# Reading a nanobody interface, mutation by mutation

A phenylalanine on one of the target's helices sits at the centre of this site, with aromatic residues and lysines nearby and a stretch of strand to one side. The target is a cobalamin adenosyltransferase-like domain-containing protein from Thermoproteaceae, and the binder is a 113-residue nanobody.

Target sequence: MPVVSKPCIYAGTCPGDLGDTEVLWFGRQLCVSKASGIIKVFGALETALSYINAAAVLCRRQRKCLMRAYWSLFYLGFYLSTGAEKYYTKSVSMLQKAVRCVYPMLSDTPLGWLICLDRCCATINNARVWVRWVERRLAAVEEGREAIFVLNHLGSLLFELMRTRHHAVKTASGYTVVKPQKAHPPPVWLNEENTTASPS

Starting nanobody: DVQLVESGGGLVQPGGSLRLSCAASESIAGVIAMAWYRQGPGEQRELVAVILSDGDTNYADSVKGRFTISRDNAKNMVYLLMSNLRPEDTAVYYCNRIQAGPWGQGTQVTVSS

Predicted complex (target, then binder):
């Protein structure tokens, strides 16, 4: 069945029993399928906010930066809901504050595939993945494409915050363990991916 | 779970003024955004005005310069002062948060020429 975007007046309240729901999208209260691209954008956005919040609770040293990222994404949601340009501006302003917050924390860690070694890092990564999911879902809808700018930068910022936590990086020369203050040998279980199936 | 009761609507001549009130059942001091919406005959509900907890406001283009939204967190009230009313402002007006339901009964504003 085609997705019908009708004013709720014509159908009364959204019937709900056909898998539809109400949503505010750029200032209009629409009745849309729960499977619609608009609902998927807000679903992913709420999930991303939840993970950034969880990371802020868990990650004391990164909390300030994480909460700035949280409010950037939050006001982006208000922009998508209302169409009001001032909320996009608030979102970008908070993004800039988050970037300035992260900048002094950057470290010279090796580039490569990152594996988190603490809960904070892993929780930030969950937030990052969901921010990228919002970005992909938003690319599939017609309005609000400028929000992709904010989402892309938030994703990068969250990745940089992960690098400030305990993690390992797989490079051409093997695993390097990084802690913010000192290095550790890689945990034994990271070596279980050896192609010879050797128990190392 | 916040109940919202709209009032202050009525019949008014073009160019007249009305002040709408919205009483909330719970504290709105922590609610980041409160809004007024309207729904004209046969139309979808649309956003009219938003007020943030820091006092920042935003208005639909159709009402800019004529409507003023305000909030009184101590009284759990949100207001919409409507000036220079036009027949096209005729609608049921609703108060709510952003991206929230359920809706109250609304308050009817009728601007008759």
């Amino acid at each position: 069945m085609p997705v019908v975007s009708k004013p709720c007046i014509y159908a009364g309240t959204c019937p709900g029993d056909l898998g539809d729901t109400e949503v505010l999208w750029f200032g209009r209260q629409l009745c849309v399928s729960k499977a619609s691209g608009i609902i998927k954008v807000f679903g992913a956005l709420e999930t991303a906010l939840s993970y950034i919040n969880a990371a802020a609770v868990l990650c004391r040293r990164q909390r300030k930066c994480l909460m700035r990222a949280y409010w950037s994404l939050f006001y982006l949601g208000f922009y998508l809901s209302t169409g009001a340009e001032k909320y996009y501006t608030k979102s970008v302003s908070m993004l800039q504050k988050a970037v300035r917050c992260v900048y002094p924390m950057l470290s010279d860690t090796p580039l490569g595939w990152l594996i988190c070694l603490d809960r904070c890092c892993a929780t930030i990564n969950n937030a990052r993945v969901w921010v990228r999911w919002v970005e992909r879902r938003l690319a599939a809808v017609e309005e609000g494409r400028e929000a992709i700018f904010v989402l892309n930068h938030l994703g990068s910022l969250l990745f940089e915050l992960m690098r400030t936590r305990h993690h390992a990086v797989k490079t051409a020369s093997g695993y390097t363990v990084v802690k913010p203050q000192k290095a550790h040998p890689p945990p034994v279980w990271l070596n279980e991916e050896n192609t010879t199936a050797s128990p190392s | 779970d916040v109940q919202l009761v709209e009032s202050g609507g009525g019949l008014v001549q073009p160019g007249g003024s009305l002040r709408l009130s919205c009483a909330a059942s719970e504290s709105i001091a922590g609610v980041i955004a409160m809004a007024w919406y309207r729904q004209g005959p046969g139309e979808q509900r649309e956003l009219v005005a938003v007020i943030l907890s820091d006092g920042d406001t935003n208005y639909a283009d159709s009402v800019k310069g004529r409507f003023t939204i305000s909030r009184d967190n101590a009284k759990n009230m949100v207001y919409l002062l409507m000036s220079n009313l036009r027949p096209e402002d005729t609608a049921v007006y609703y108060c709510n948060r952003i991206q929230a339901g359920p809706w109250g009964q609304g308050t009817q504003v009728t601007v008759s020429s």

All structures and outcomes here are computed, with a prediction rather than an experiment judging each mutant. Numbering runs sequentially along each chain and follows no antibody scheme.

At the start, that phenylalanine, target Phe78, is surrounded by side chains from all three CDR loops, while the nanobody's framework meets the strand region. Each mutant is made from and compared with the reference, the best design so far. Mutations are always in the binder.

## Asn58Ser

Asn58 in CDR2 rests against target Ala84 and Lys86. What does shortening it to serine do?

The mutation is predicted to be roughly neutral, and the reference stands. Serine only grazes target Ala84, Lys86 and Tyr87, which suggests that asparagine's closer fit contributes little.

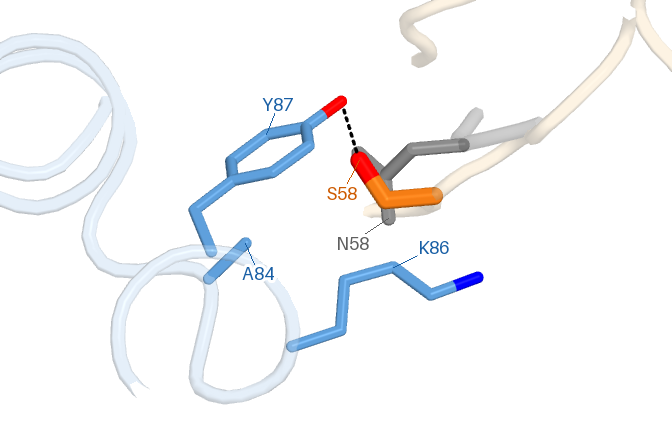
Asn58Ser beside target Ala84, Lys86 and Tyr87, with the old side chain in gray, the new one in orange and target residues in blue. Only one of the repeated predictions is pictured each time, with dashes for its possible hydrogen bonds; some don't hold up in repeat predictions, and the text doesn't count them.

## Ile32Phe

Ile32 in CDR1 lies on an aromatic patch formed by target Trp71, Phe74 and Phe78. How does phenylalanine fare there?

It is expected to enhance affinity, and this mutant becomes the reference. Phe32 keeps target Phe74 and Phe78 and exchanges Trp71 for Tyr75, so a flat ring probably fits among these rings better than a branched chain does. Elsewhere, binder Leu47 gains target Leu24, while CDR2 loses some contacts, including those from Leu52 to target Tyr87 and from Asp54 to target Lys90.

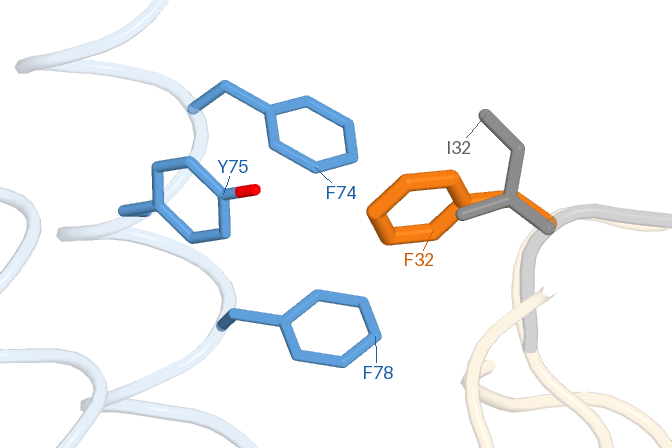
Ile32Phe with target Phe74, Tyr75 and Phe78, the old binder laid onto the new pose.

## Gln99Ile

Gln99 in CDR3 lies against target Leu24, hydrogen-bonding to its backbone and to target Ser81. What happens with isoleucine in its place?

The predicted effect is strongly negative, and the model can no longer place the binder with confidence. Isoleucine's side chain cannot form hydrogen bonds, so it would probably leave these polar groups without a partner.

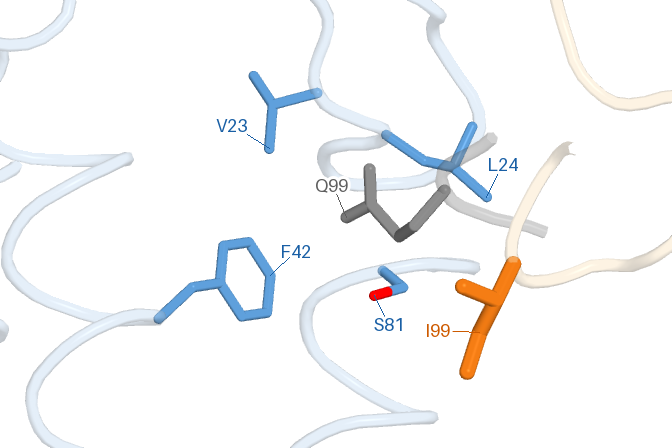
Gln99Ile near target Val23, Leu24, Phe42 and Ser81.

## Ser53Lys

Ser53 in CDR2 has no consistent contact with the target. Does a long, positively charged lysine make a difference?

The mutation is predicted to be beneficial and joins Phe32 in the reference. Lys53 has no lasting contact either, but its neighbour Leu52 regains target Tyr87. A subtle adjustment of the loop may be responsible, though the contacts do not establish a cause.

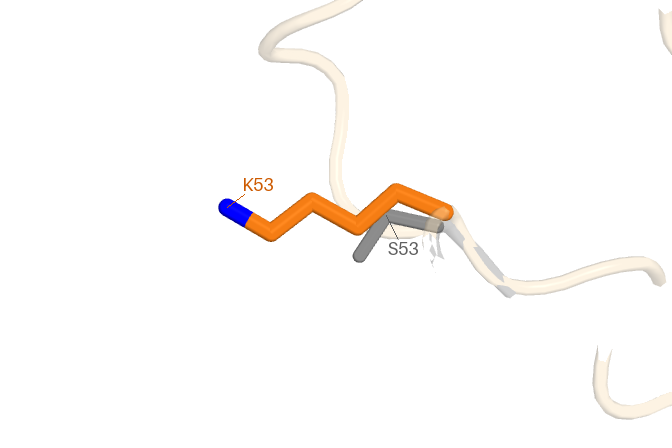
Ser53Lys, the old binder laid onto the new pose, with no target residue near enough to draw.

## Ile98Leu

Ile98 in CDR3 touches both Leu24 and Phe78 of the target. How does its isomer leucine compare?

Leucine is expected to reduce affinity sharply. It keeps both partners and adds target Thr82, and binder Phe32 picks up target Trp71, but binder Gln99 no longer nestles against target Ser81. Moving the branch point may disturb a close fit and the neighbouring glutamine with it. Extra contacts need not mean a better interface.

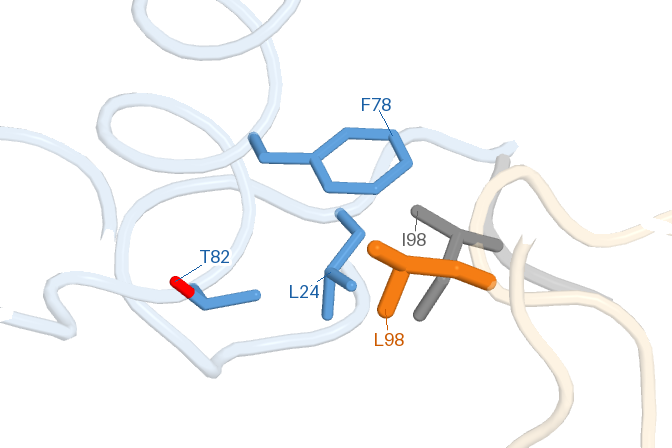
Ile98Leu with target Leu24, Phe78 and Thr82, the old binder laid onto the new pose.

## Asp54Asn

Asp54 in CDR2 makes no steady target contact in the current reference. What follows when asparagine keeps its shape but removes its charge?

This is predicted to be highly deleterious. Asn54 also stays clear of the target, yet the binder shifts and its Asp56 loses a salt bridge to target Lys86. The aspartate may help through longer-range attraction to the target's lysines, or by holding the loop in shape.

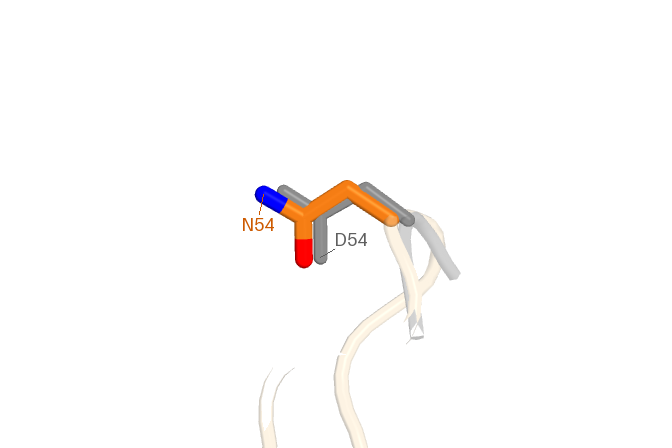
Asp54Asn, the old binder laid onto the new pose, with no target residue within drawing range.

## Phe32Met

Phe32 sits against target Phe74, Tyr75 and Phe78. What is the effect of methionine, also hydrophobic but flexible?

A large drop in affinity is expected. Met32 touches target Trp71, Phe74 and Phe78, as the original isoleucine did, and misses Tyr75. Hydrophobicity alone apparently does not replace a rigid ring.

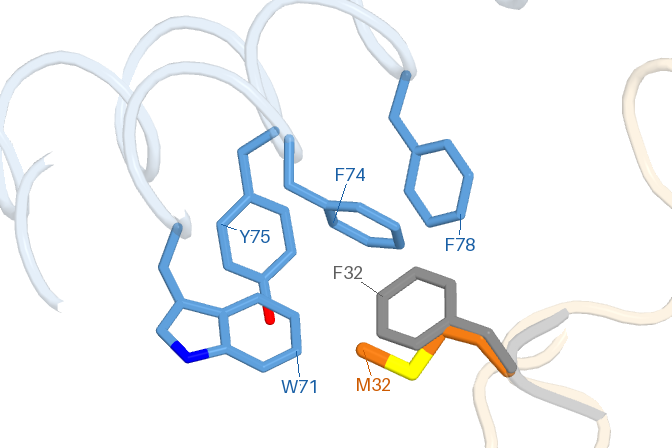
Phe32Met with target Trp71, Phe74, Tyr75 and Phe78, the old binder laid onto the new pose.

## Ala33Gln

The methyl group of Ala33, in CDR1, touches target Phe78. How does the longer, polar glutamine behave here?

Its predicted effect is strongly negative. Gln33 still reaches target Phe78, but the binding pose moves and binder Ile98 loses that ring. The extra bulk probably crowds the shared space around it.

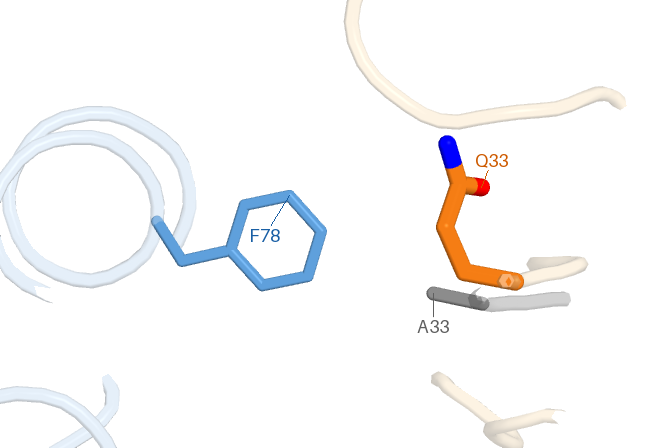
Ala33Gln next to target Phe78.

## Ala33Asp

Aspartate is shorter than glutamine and negatively charged. What does it do in place of Ala33, against target Phe78?

It is predicted to be severely deleterious, and no reliable binding pose emerges. Burying a carboxylate against a nonpolar ring is costly. Both substitutions suggest that this position needs something small and nonpolar.

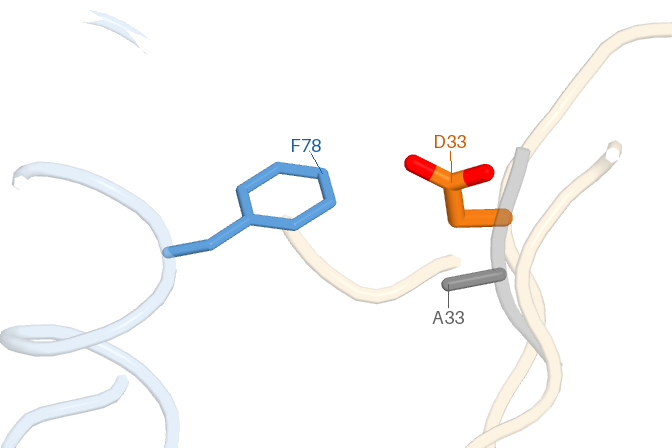
Ala33Asp next to target Phe78.

## Thr57Ser

Thr57 in CDR2 hydrogen-bonds through its backbone to target Lys86. Does removing its methyl group matter?

The change is predicted to be about neutral, so the reference keeps threonine. Ser57 makes the same bond, as is reasonable for an interaction that uses the main chain.

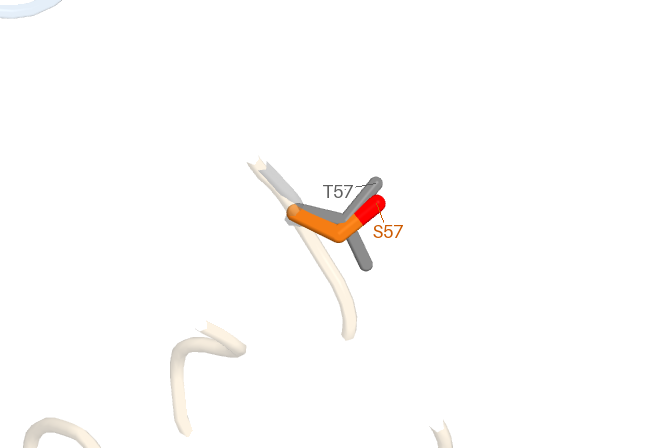
Thr57Ser, the old binder laid onto the new pose, with no target residue close enough to appear.

## Ile98Tyr

Binder Ile98 spans target Leu24 and Phe78. What comes of offering them a tyrosine ring?

Tyrosine is expected to reduce affinity greatly, and the complex is no longer confidently modelled. A space that seems sensitive even to leucine's shape probably cannot hold a ring with a hydroxyl.

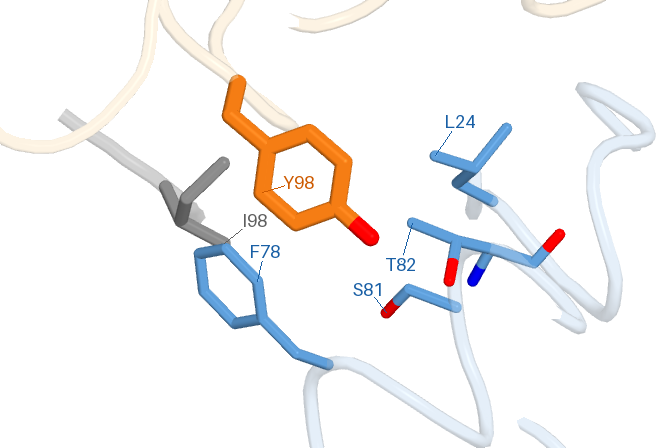
Ile98Tyr among target Leu24, Phe78, Ser81 and Thr82.

## Ile98Phe

Phenylalanine supplies the ring without the hydroxyl. How does it do as Ile98's replacement between target Leu24 and Phe78?

The predicted effect is again strongly negative, with no dependable placement of the binder. The hydroxyl is therefore unlikely to be tyrosine's only problem. All three substitutions point to a need for isoleucine's compact, beta-branched shape.

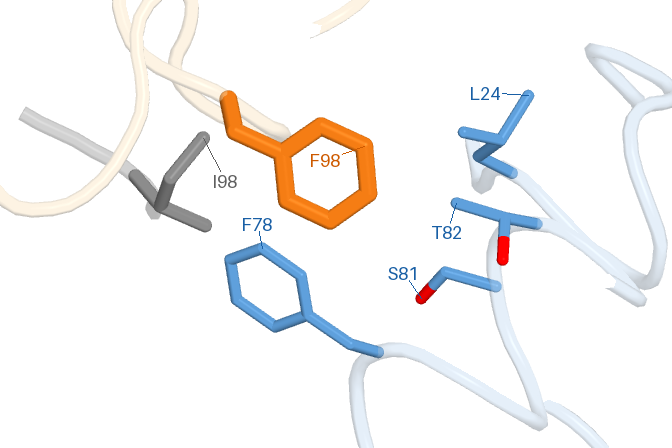
Ile98Phe among target Leu24, Phe78, Ser81 and Thr82.

## Asp56Glu

Asp56 in CDR2 forms salt bridges with target Lys86 and Lys90. What changes when glutamate carries the charge farther out?

Affinity is expected to stay about the same, and Asp56 remains in the reference. Glu56 pairs only with target Lys90, which seems sufficient. This also suggests that the lost Lys86 bridge does not by itself explain the result for Asp54Asn.

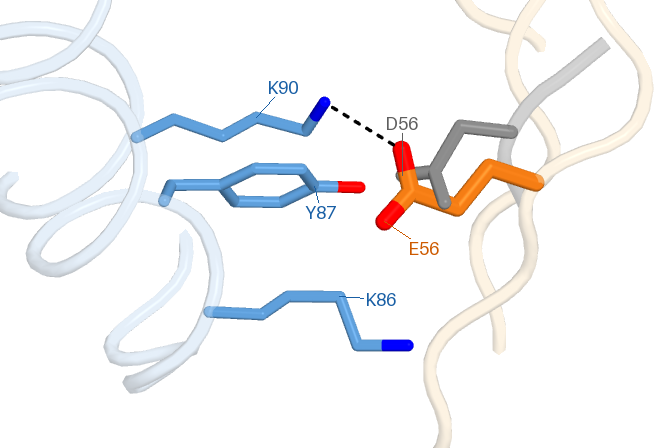
Asp56Glu with target Lys86, Tyr87 and Lys90.

## Gln99Phe

Binder Gln99 both touches and hydrogen-bonds to target Leu24 and Ser81. How does a broad aromatic side chain compare?

Phenylalanine is predicted to be very deleterious, leaving the binder's position uncertain. Like isoleucine, it lacks the amide, and it adds bulk too. The shared result suggests that the hydrogen bonds anchor CDR3.

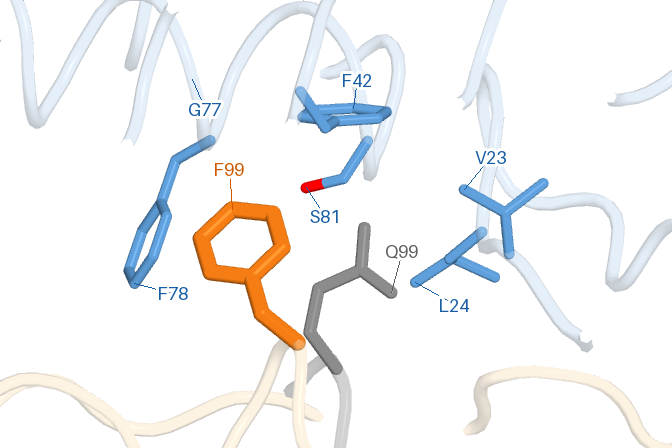
Gln99Phe near target Val23, Leu24, Phe42, Gly77, Phe78 and Ser81.

## Asp54Gly

Binder Asp54 still has no regular partner on the target. What if glycine removes its side chain altogether?

Affinity is expected to fall steeply, and the prediction yields no trustworthy pose. Glycine and asparagine both discard the carboxylate, which points to a role in electrostatics or loop structure. Direct contacts do not account for either result.

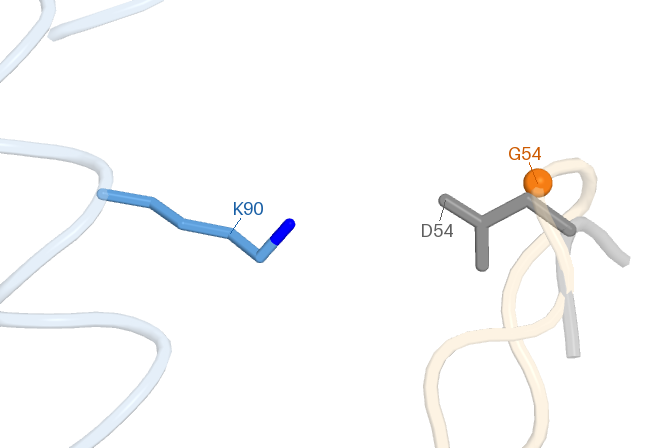
Asp54Gly near target Lys90.

## Phe32Tyr

Binder Phe32 meets target Phe74, Tyr75 and Phe78. What does adding a hydroxyl to its ring do?

The predicted effect is negative, though milder than methionine's. Tyr32 keeps target Phe74 and Phe78, but its nonpolar contact with Tyr75 gives way to a hydrogen bond. That bond may not repay the lost packing and the cost of stripping water from the hydroxyl.

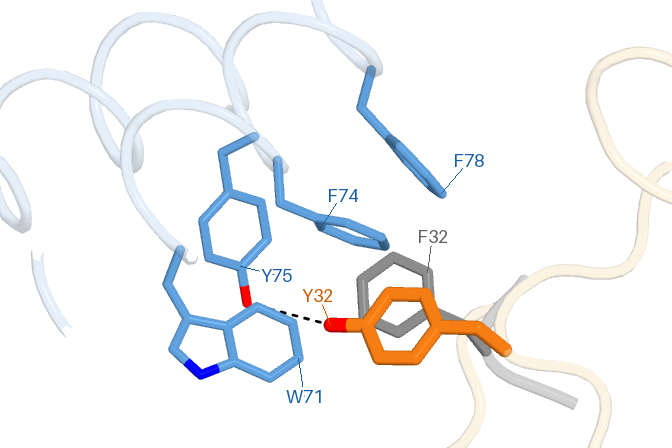
Phe32Tyr with target Trp71, Phe74, Tyr75 and Phe78.

## Phe32Leu

Leucine is branched and nonpolar. How does it serve in place of Phe32, against target Phe74, Tyr75 and Phe78?

It is expected to reduce affinity by a wide margin. Leu32 reaches only target Phe74 and Phe78. Of the residues tried here, phenylalanine alone lies snugly against Tyr75 as well, which may explain its advantage.

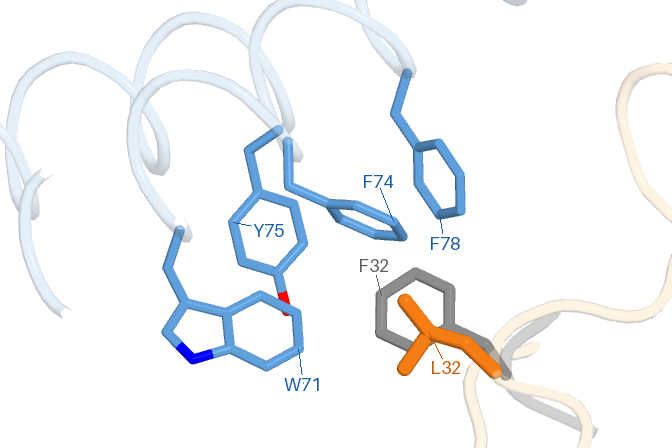
Phe32Leu with target Trp71, Phe74, Tyr75 and Phe78.

## Gly101Arg

Gly101 in CDR3 makes no sustained contact with the target. What happens when it becomes arginine?

The mutation is predicted to be beneficial and is carried into the reference. Arg101 reaches Pro15 in a target loop, apparently extending the interface at its edge. No salt bridge appears, so its length may matter more than its charge.

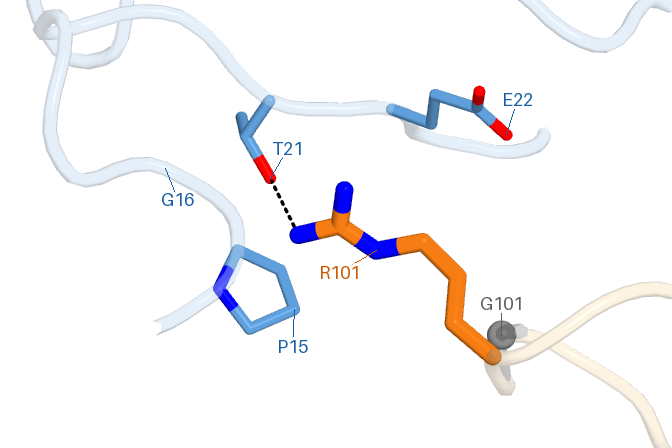
Gly101Arg with target Pro15, Gly16, Thr21 and Glu22, the old binder laid onto the new pose.

## The resulting design

The best design is Ile32Phe/Ser53Lys/Gly101Arg. Its interface is confidently modelled, and its predicted improvement over the start is large.

Final nanobody: DVQLVESGGGLVQPGGSLRLSCAASESIAGVFAMAWYRQGPGEQRELVAVILKDGDTNYADSVKGRFTISRDNAKNMVYLLMSNLRPEDTAVYYCNRIQARPWGQGTQVTVSS

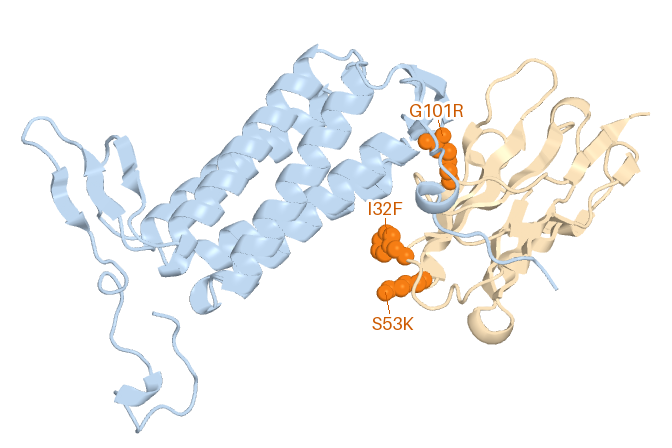
The final complex, with the target in pale blue, the binder in pale orange and side chains that differ from the start as orange spheres.

## What this target asks of a binder

The predictions favor a closely fitted nonpolar cluster around target Phe78: phenylalanine at binder position 32 to reach target Phe74 and Tyr75, a small alanine at 33 and isoleucine at 98. Beside it, they favor glutamine at 99, hydrogen-bonded to target Ser81 and the backbone of Leu24. Binder Val50 and Leu52 also touch Phe78, and framework residues Tyr37, Arg45, Leu47 and Trp103 meet the target's strand region, but none of these is tested by mutation.

In CDR2, the predictions favor aspartate at 54 and lysine at 53, although neither has a steady partner. Position 56 accepts either acidic residue opposite the target's lysines, and 57 and 58 each tolerate serine. At the rim, arginine at 101 is favored for reaching target Pro15.

The changes predicted to cost affinity, and so best avoided, are aliphatic chains or a ring hydroxyl at 32, larger polar residues at 33, leucine or rings at 98, hydrophobic replacements at 99 and loss of the carboxylate at 54.